Side-chain substitutions in a minibinder against a putative restriction endonuclease

The target was a putative restriction endonuclease domain-containing protein from Actinomycetes, possibly just one domain of it. Its site combined a helix, several strands and nearby loops, with both hydrophobic and charged side chains.

Target sequence: MSPQRYFHFVTIDLLVTGLRSSVPPDLRVAREMTVVLDSRNGPEPDICVIKAAAKKGLRQTYFEGKDVVLAVEVISPESEARDRLTKTHKYAAAGIRYYWVVEMAEPDDYPVVEVFELSEKSGTYRSTGIHRDRLKVDKPYPIDIDLTAIDNL

Starting binder, 91 residues: GIELFSSDAERRRVVAEVLDFNRTEIDDPEARALMEQFADAMARREGDRAVELFRRLLARFRDEGLAELYLFLRAIAYRVPGLYRAVLRGL

This is the structural model for those sequences.
Amino acid sequence: MSPQRYFHFVTIDLLVTGLRSSVPPDLRVAREMTVVLDSRNGPEPDICVIKAAAKKGLRQTYFEGKDVVLAVEVISPESEARDRLTKTHKYAAAGIRYYWVVEMAEPDDYPVVEVFELSEKSGTYRSTGIHRDRLKVDKPYPIDIDLTAIDNL
Amino acid sequence: GIELFSSDAERRRVVAEVLDFNRTEIDDPEARALMEQFADAMARREGDRAVELFRRLLARFRDEGLAELYLFLRAIAYRVPGLYRAVLRGL
Repeated sequence: MSPQRYFHFVTIDLLVTGLRSSVPPDLRVAREMTVVLDSRNGPEPDICVIKAAAKKGLRQTYFEGKDVVLAVEVISPESEARDRLTKTHKYAAAGIRYYWVVEMAEPDDYPVVEVFELSEKSGTYRSTGIHRDRLKVDKPYPIDIDLTAIDNL
Repeated sequence: GIELFSSDAERRRVVAEVLDFNRTEIDDPEARALMEQFADAMARREGDRAVELFRRLLARFRDEGLAELYLFLRAIAYRVPGLYRAVLRGL
């Protein structure tokens, strides 16, 4: 794996802070935790939102896919395109309802977030919007993040 | 015409990646044909044609709810400056 850009780390910090600012008591925000999808698949989403009941204690090393409500991936142009397909498929198959893909926008280098929701009927994700400057959504809970605030980090 | 790539090496690498993806991941004959045409346009440095074909593919996969294929194409464009500018920046 190639070294991650500074953008990757500060964007994760921005989004975690924003997610936690309004997270309801029945959910928790975690970063870089293994999510076990099946015996062969344990990806590590950059950020996840989990059911609070799935948090068992500080020694915990993983969450189960069934307990993940949102998976967030912050990607770079250097990442393999096939890896995006593979992760998208795995998260959908695990039933993870919400999925965000975050890219660095040219020319200002602000994060751009595309939000996906899993269709229960089709078992596939559908994009519900592409968000620039401000990410304001009501699902999985009310979230309102100023994406330009990355300038202050 | 539109210049998609900053180098020939990058163009060839992306063309190979798209052809491999088409061979292994796309079952629909119409989609496979469009992907082949897209790869061909890039290989021939026909930037305007490549952009038009890419837009058709992107819209098709989005409209059909094929997020996995849609996101593959998004990742390709994210690496290809001419596609990013022509298509993704306007999304």

Nothing here was measured; every structure and outcome was computed. A script chose the substitutions and applied each set to the working design, meaning the best one so far. Initially, binder helix 4 lay across the site, helix 1 reached target R82, and helix 5 met target E106.

The first candidate changed A to G at position 67 and E to D at position 68, both in helix 4, and predicted binding improved greatly. Glycine gave up most of alanine's packing on target F116 and Y125. Aspartate kept the hydrogen bond to target H89 but traded target L85 and T88 for T124. Smaller side chains may have let the helix settle differently, though neither substitution was tested alone. Both were kept.

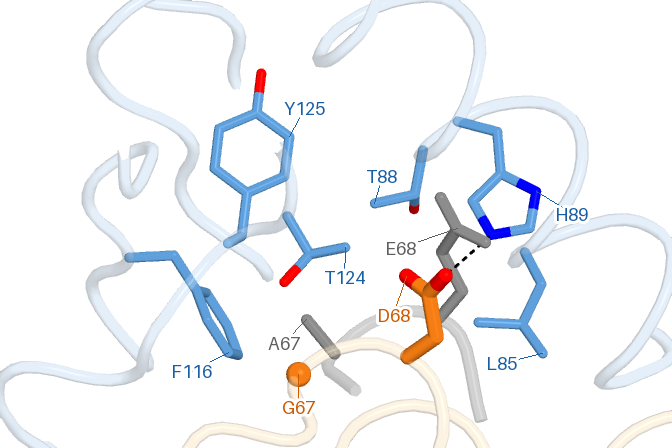
A to G at 67 and E to D at 68 near target H89, F116 and Y125, with old side chains gray, new ones orange and target residues blue. In every panel, a dashed line is a polar contact in that particular model; a bond that most other predictions lack is treated as absent in the text.

Versus the working design, F to Y at position 72 was predicted to bind far worse. This helix 4 phenylalanine had rested against target A81 and L85, and the variant could not be placed reliably. A hydroxyl may be costly to bury on that nonpolar patch. Phenylalanine stayed.

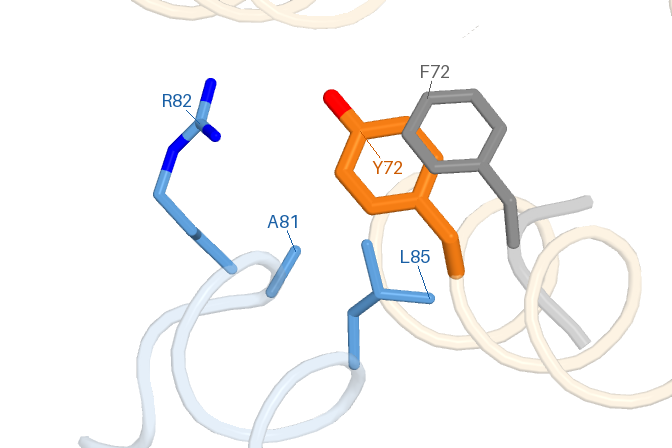
F to Y at 72, with target A81, R82 and L85.

With D to Q at position 68, modelled recognition of the target was much poorer. Aspartate had hydrogen-bonded to target H89 and touched target T124. No dependable pose emerged to show what the longer, neutral glutamine did instead, and the candidate was dropped.

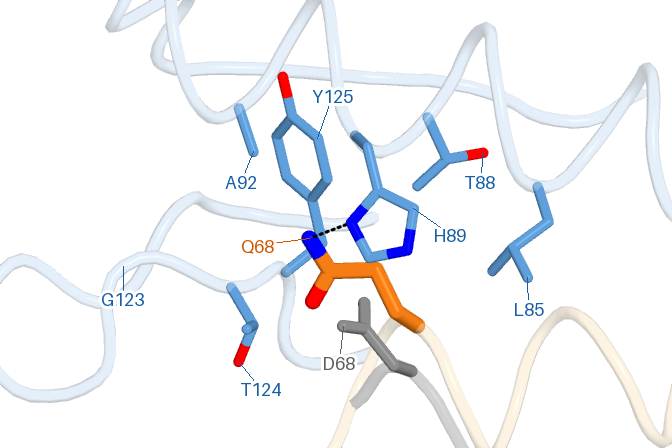
D to Q at 68, with target T88, H89 and T124.

Taking on E to Y at position 25, F to Y at position 72 and I to Q at position 76 brought a large predicted loss. In helix 1, binder residue 25 exchanged its salt bridge with target R82 for packing on target L85. Binder residue 72 lost target L85 but kept A81, which the new glutamine also reached. The missing charge pair may have hurt, although tyrosine at 72 had already fared badly alone. None was kept.

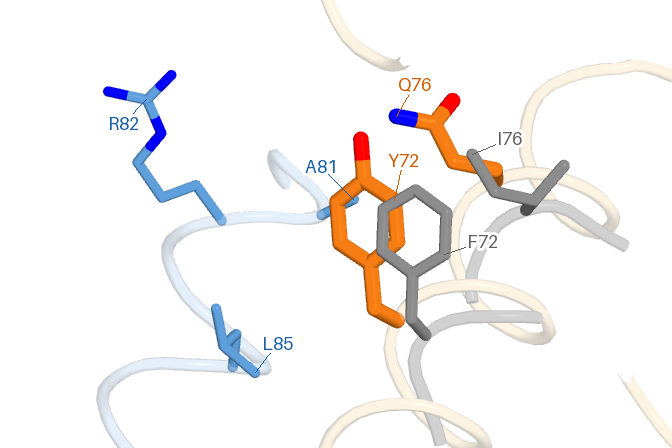
F to Y at 72 and I to Q at 76, with target A81, R82 and L85.

Carrying L to Y at position 69, the binder formed a stronger predicted interaction. Neither side chain at this helix 4 position touched the target consistently, and some contacts elsewhere disappeared, so the contacts did not explain the gain. This became the working design.

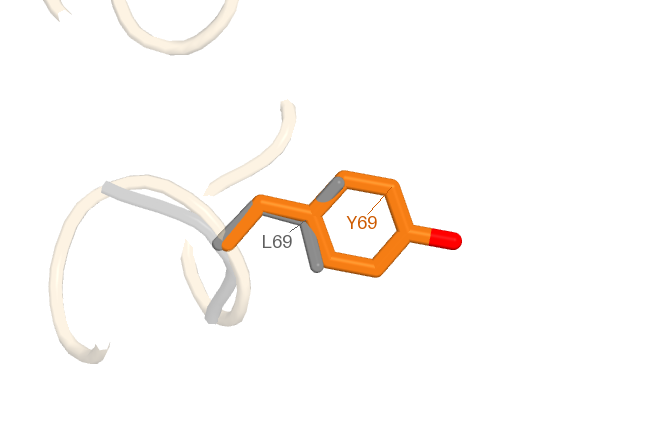
L to Y at 69, with no target residue near enough to draw.

Taken together, F to L at position 21, D to Q at position 68 and P to R at position 81 were expected to tighten binding. In helix 5, the arginine made a salt bridge to target E106 where proline had offered no lasting contact. The helix 1 leucine only grazed target L85, which phenylalanine had packed against, and binder residue 68 moved from target H89 to T88. The new charge pair was a plausible contributor, but was never isolated. Glutamine at 68 had done badly earlier, so its effect either depended on context or was outweighed. All three were carried forward.

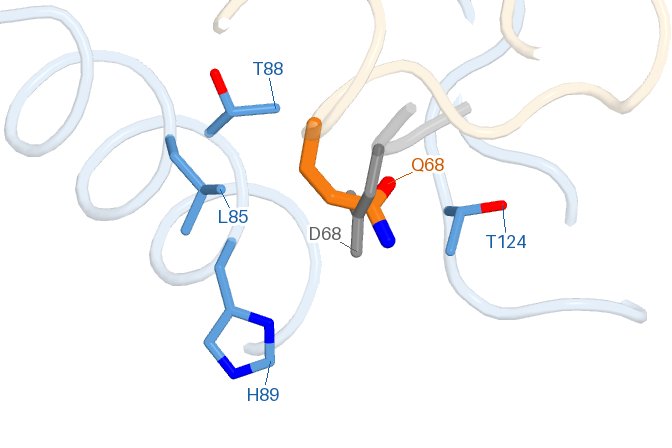
D to Q at 68, with target L85, T88 and H89.

The next candidate changed F to I at position 72, and computed binding declined sharply. The ring had spanned target A81, R82 and L85, whereas isoleucine reached only L85. Alongside the tyrosine result, this suggested a need for a broad, wholly nonpolar side chain, and phenylalanine remained.

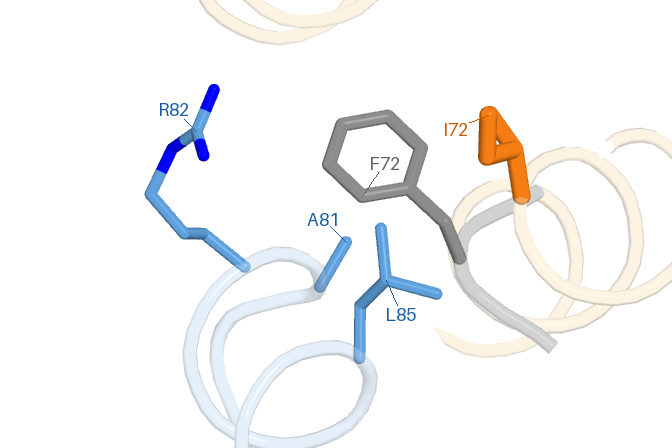
F to I at 72, with target A81, R82 and L85.

Against the working design, E to F at position 25 with Q to N at position 68 was predicted to bind much more weakly. Phenylalanine still touched target R82 and L85 but could not form the salt bridge, and binder T24 lost its hydrogen bond to that arginine. Asparagine kept target T88 and added L85. Packing may have been a poor replacement for polar bonds to the arginine, though the two effects could not be separated. Neither was adopted.

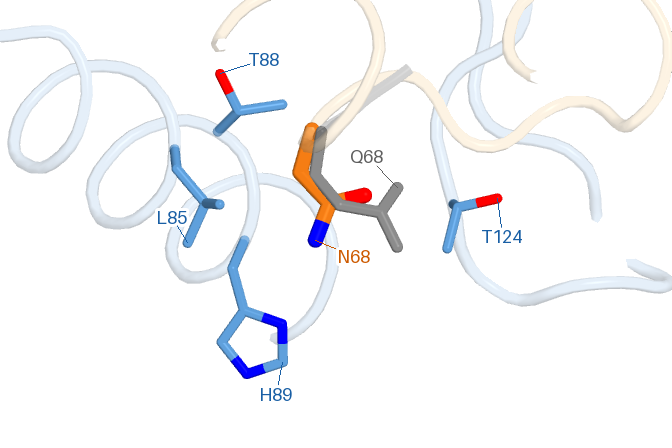
Q to N at 68, with target L85, T88 and H89.

In the variant with Y to R at position 78, predicted recognition was far poorer. This helix 4 tyrosine had nestled against target I75, S76, P77 and E103 and hydrogen-bonded to the backbone of target M104. Arginine retained only target P77 and E103, and its new salt bridge to the latter apparently could not compensate. Tyrosine stayed.

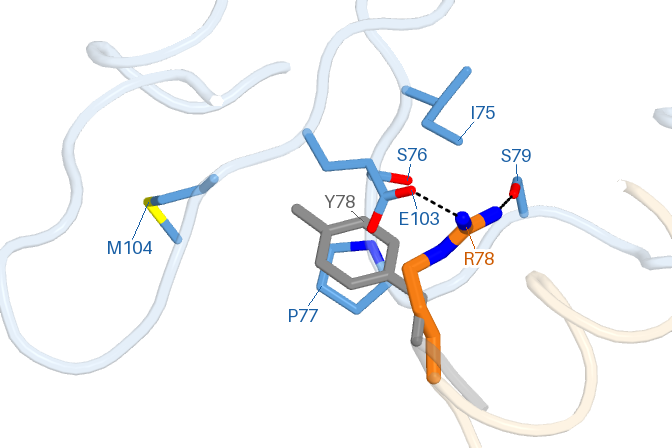
Y to R at 78, with target I75, P77, E103 and M104.

Giving the binder Y to M at position 78 led to a predicted loss of binding, milder than with arginine. Methionine likewise touched only target P77 and E103 and lacked the hydrogen bond. Both results suggested that the spot suited a ring with a polar tip, and methionine was set aside.

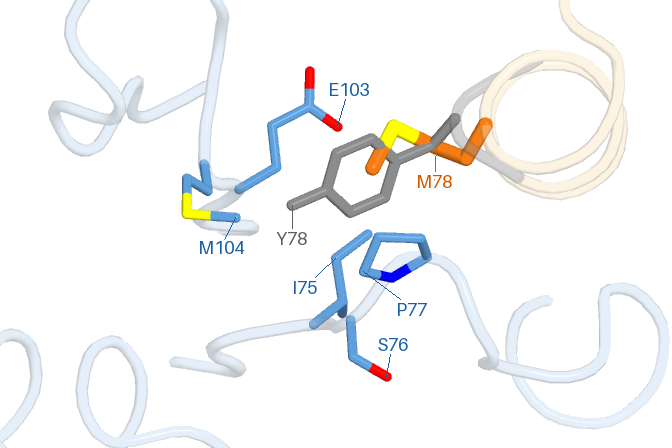
Y to M at 78, with target S76, P77, E103 and M104.

Carrying E to Y at position 25, A to P at position 75 and R to H at position 79, the binder had a far weaker modelled interaction. The original residues had contacted target R82, A81 and P77, respectively, and the variant's placement was uncertain. Proline could have distorted helix 4, and tyrosine could not supply a salt bridge, but the blame could not be divided. The set was discarded.

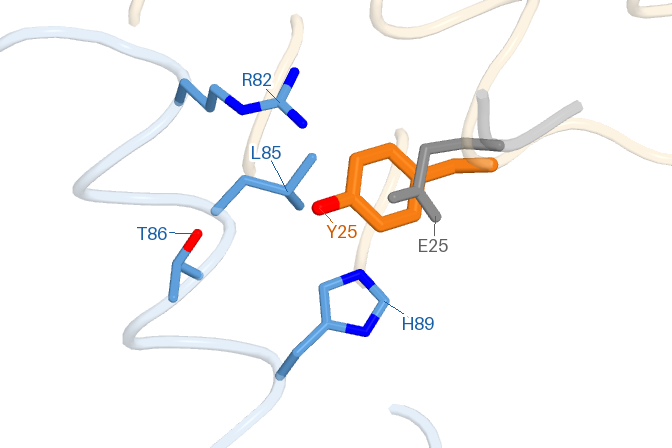
E to Y at 25, with target R82, L85 and H89.

Taken alone, E to N at position 64 was expected to bind far less tightly. The helix 3 glutamate had only brushed target R126, and asparagine found no regular partner. Losing a negative charge near that arginine may have mattered, but the contacts hardly explained so large a drop. Glutamate was retained.

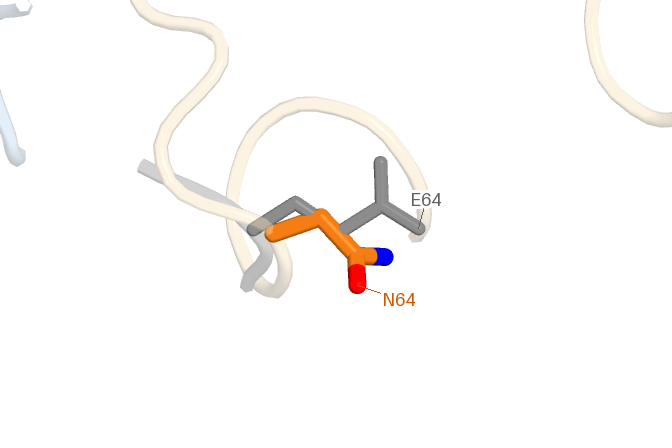
E to N at 64, with no target residue near enough to draw.

Another candidate changed D to W at position 63, and predicted binding fell steeply. Here helix 3 had made a backbone hydrogen bond to target R126, whereas tryptophan merely skimmed target R126 and S127. Binder R62 gained contacts with target E114 and S127, suggesting a local rearrangement that did not repay the loss. The working design stood.

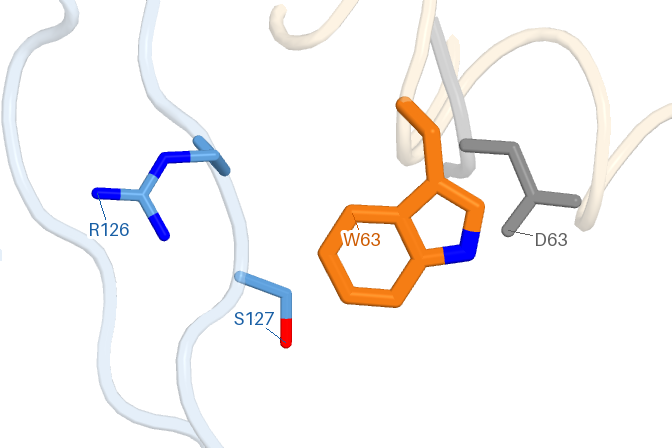
D to W at 63, with target R126 and S127.

Versus the working design, L to F at position 91 was predicted to bind about equally well. The binder's last residue kept its backbone hydrogen bond to target R132, and the ring added packing on target I130 without evident benefit. Leucine stayed.

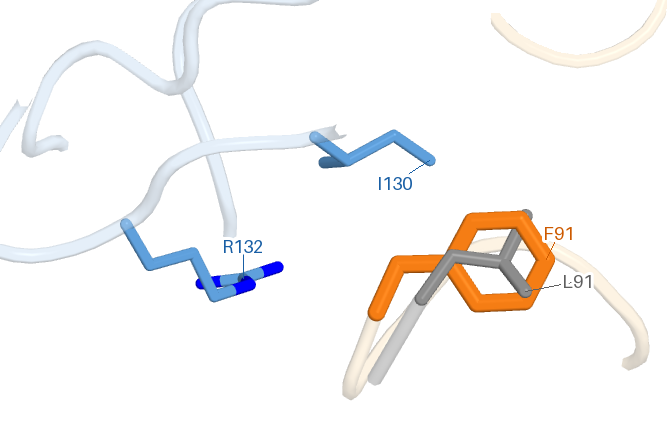
L to F at 91, with target I130 and R132.

With Q to I at position 68 and R to F at position 79, computed recognition was much poorer. The old side chains had lain against target T88 and P77, respectively. Their hydrophobic replacements yielded no trustworthy complex, leaving the cause unclear, and neither was kept.

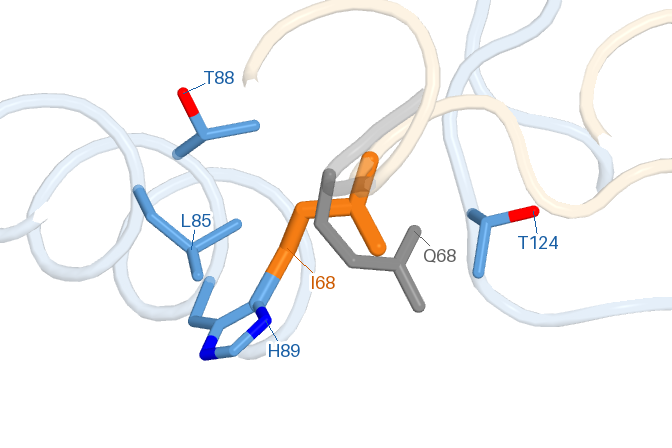
Q to I at 68, with target L85, T88 and H89.

Taking on D to K at position 63, R to L at position 85 and L to D at position 91 produced a large predicted loss. These binder positions lost, in order, a backbone hydrogen bond to target R126, a salt bridge to target E106 and a backbone hydrogen bond to target R132. Any of those losses could have contributed, as could repulsion between the lysine and target R126. The candidate was dropped.

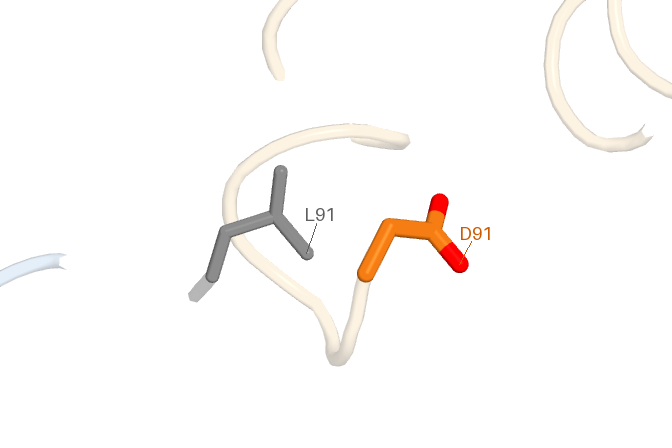
L to D at 91, with the old binder laid onto the new pose and no target residue near enough to draw.

The best design overall was the sixth candidate, predicted to bind far better than the start, with a confidently modelled interface. Its net substitutions were F to L at position 21, A to G at 67, E to Q at 68, L to Y at 69 and P to R at 81.

Final binder: GIELFSSDAERRRVVAEVLDLNRTEIDDPEARALMEQFADAMARREGDRAVELFRRLLARFRDEGLGQYYLFLRAIAYRVRGLYRAVLRGL

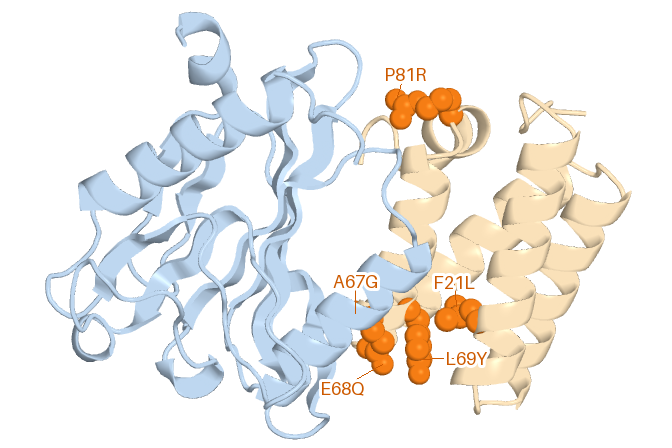
The final complex, with the target pale blue, the binder pale orange and side chains that differ from the start as orange spheres.

For this target, the predictions favored an interface centered on binder helix 4, with phenylalanine at 72 against target A81 and L85 and tyrosine at 78 reaching the backbone of target M104. Binder L71 covered a hydrophobic patch including target V101 and F116, though it was never varied. Glycine at 67 ended up hydrogen-bonded backbone to backbone with target Y125, and tyrosine at 69 ended up against target L85. Position 68 accommodated aspartate or glutamine, depending on the accompanying substitutions.

Around that core, the predictions favored complementary charges: binder D20 and E25 for target R82, binder R74 for target E103 and E114, and binder R81 and R85 for target E106. They also favored keeping binder D63 and E64 near target R126, while position 91 accepted leucine or phenylalanine. They argued against tyrosine or isoleucine at 72, against giving up the ring at 78 and, from combined substitutions only, against an aromatic residue at 25 or proline at 75.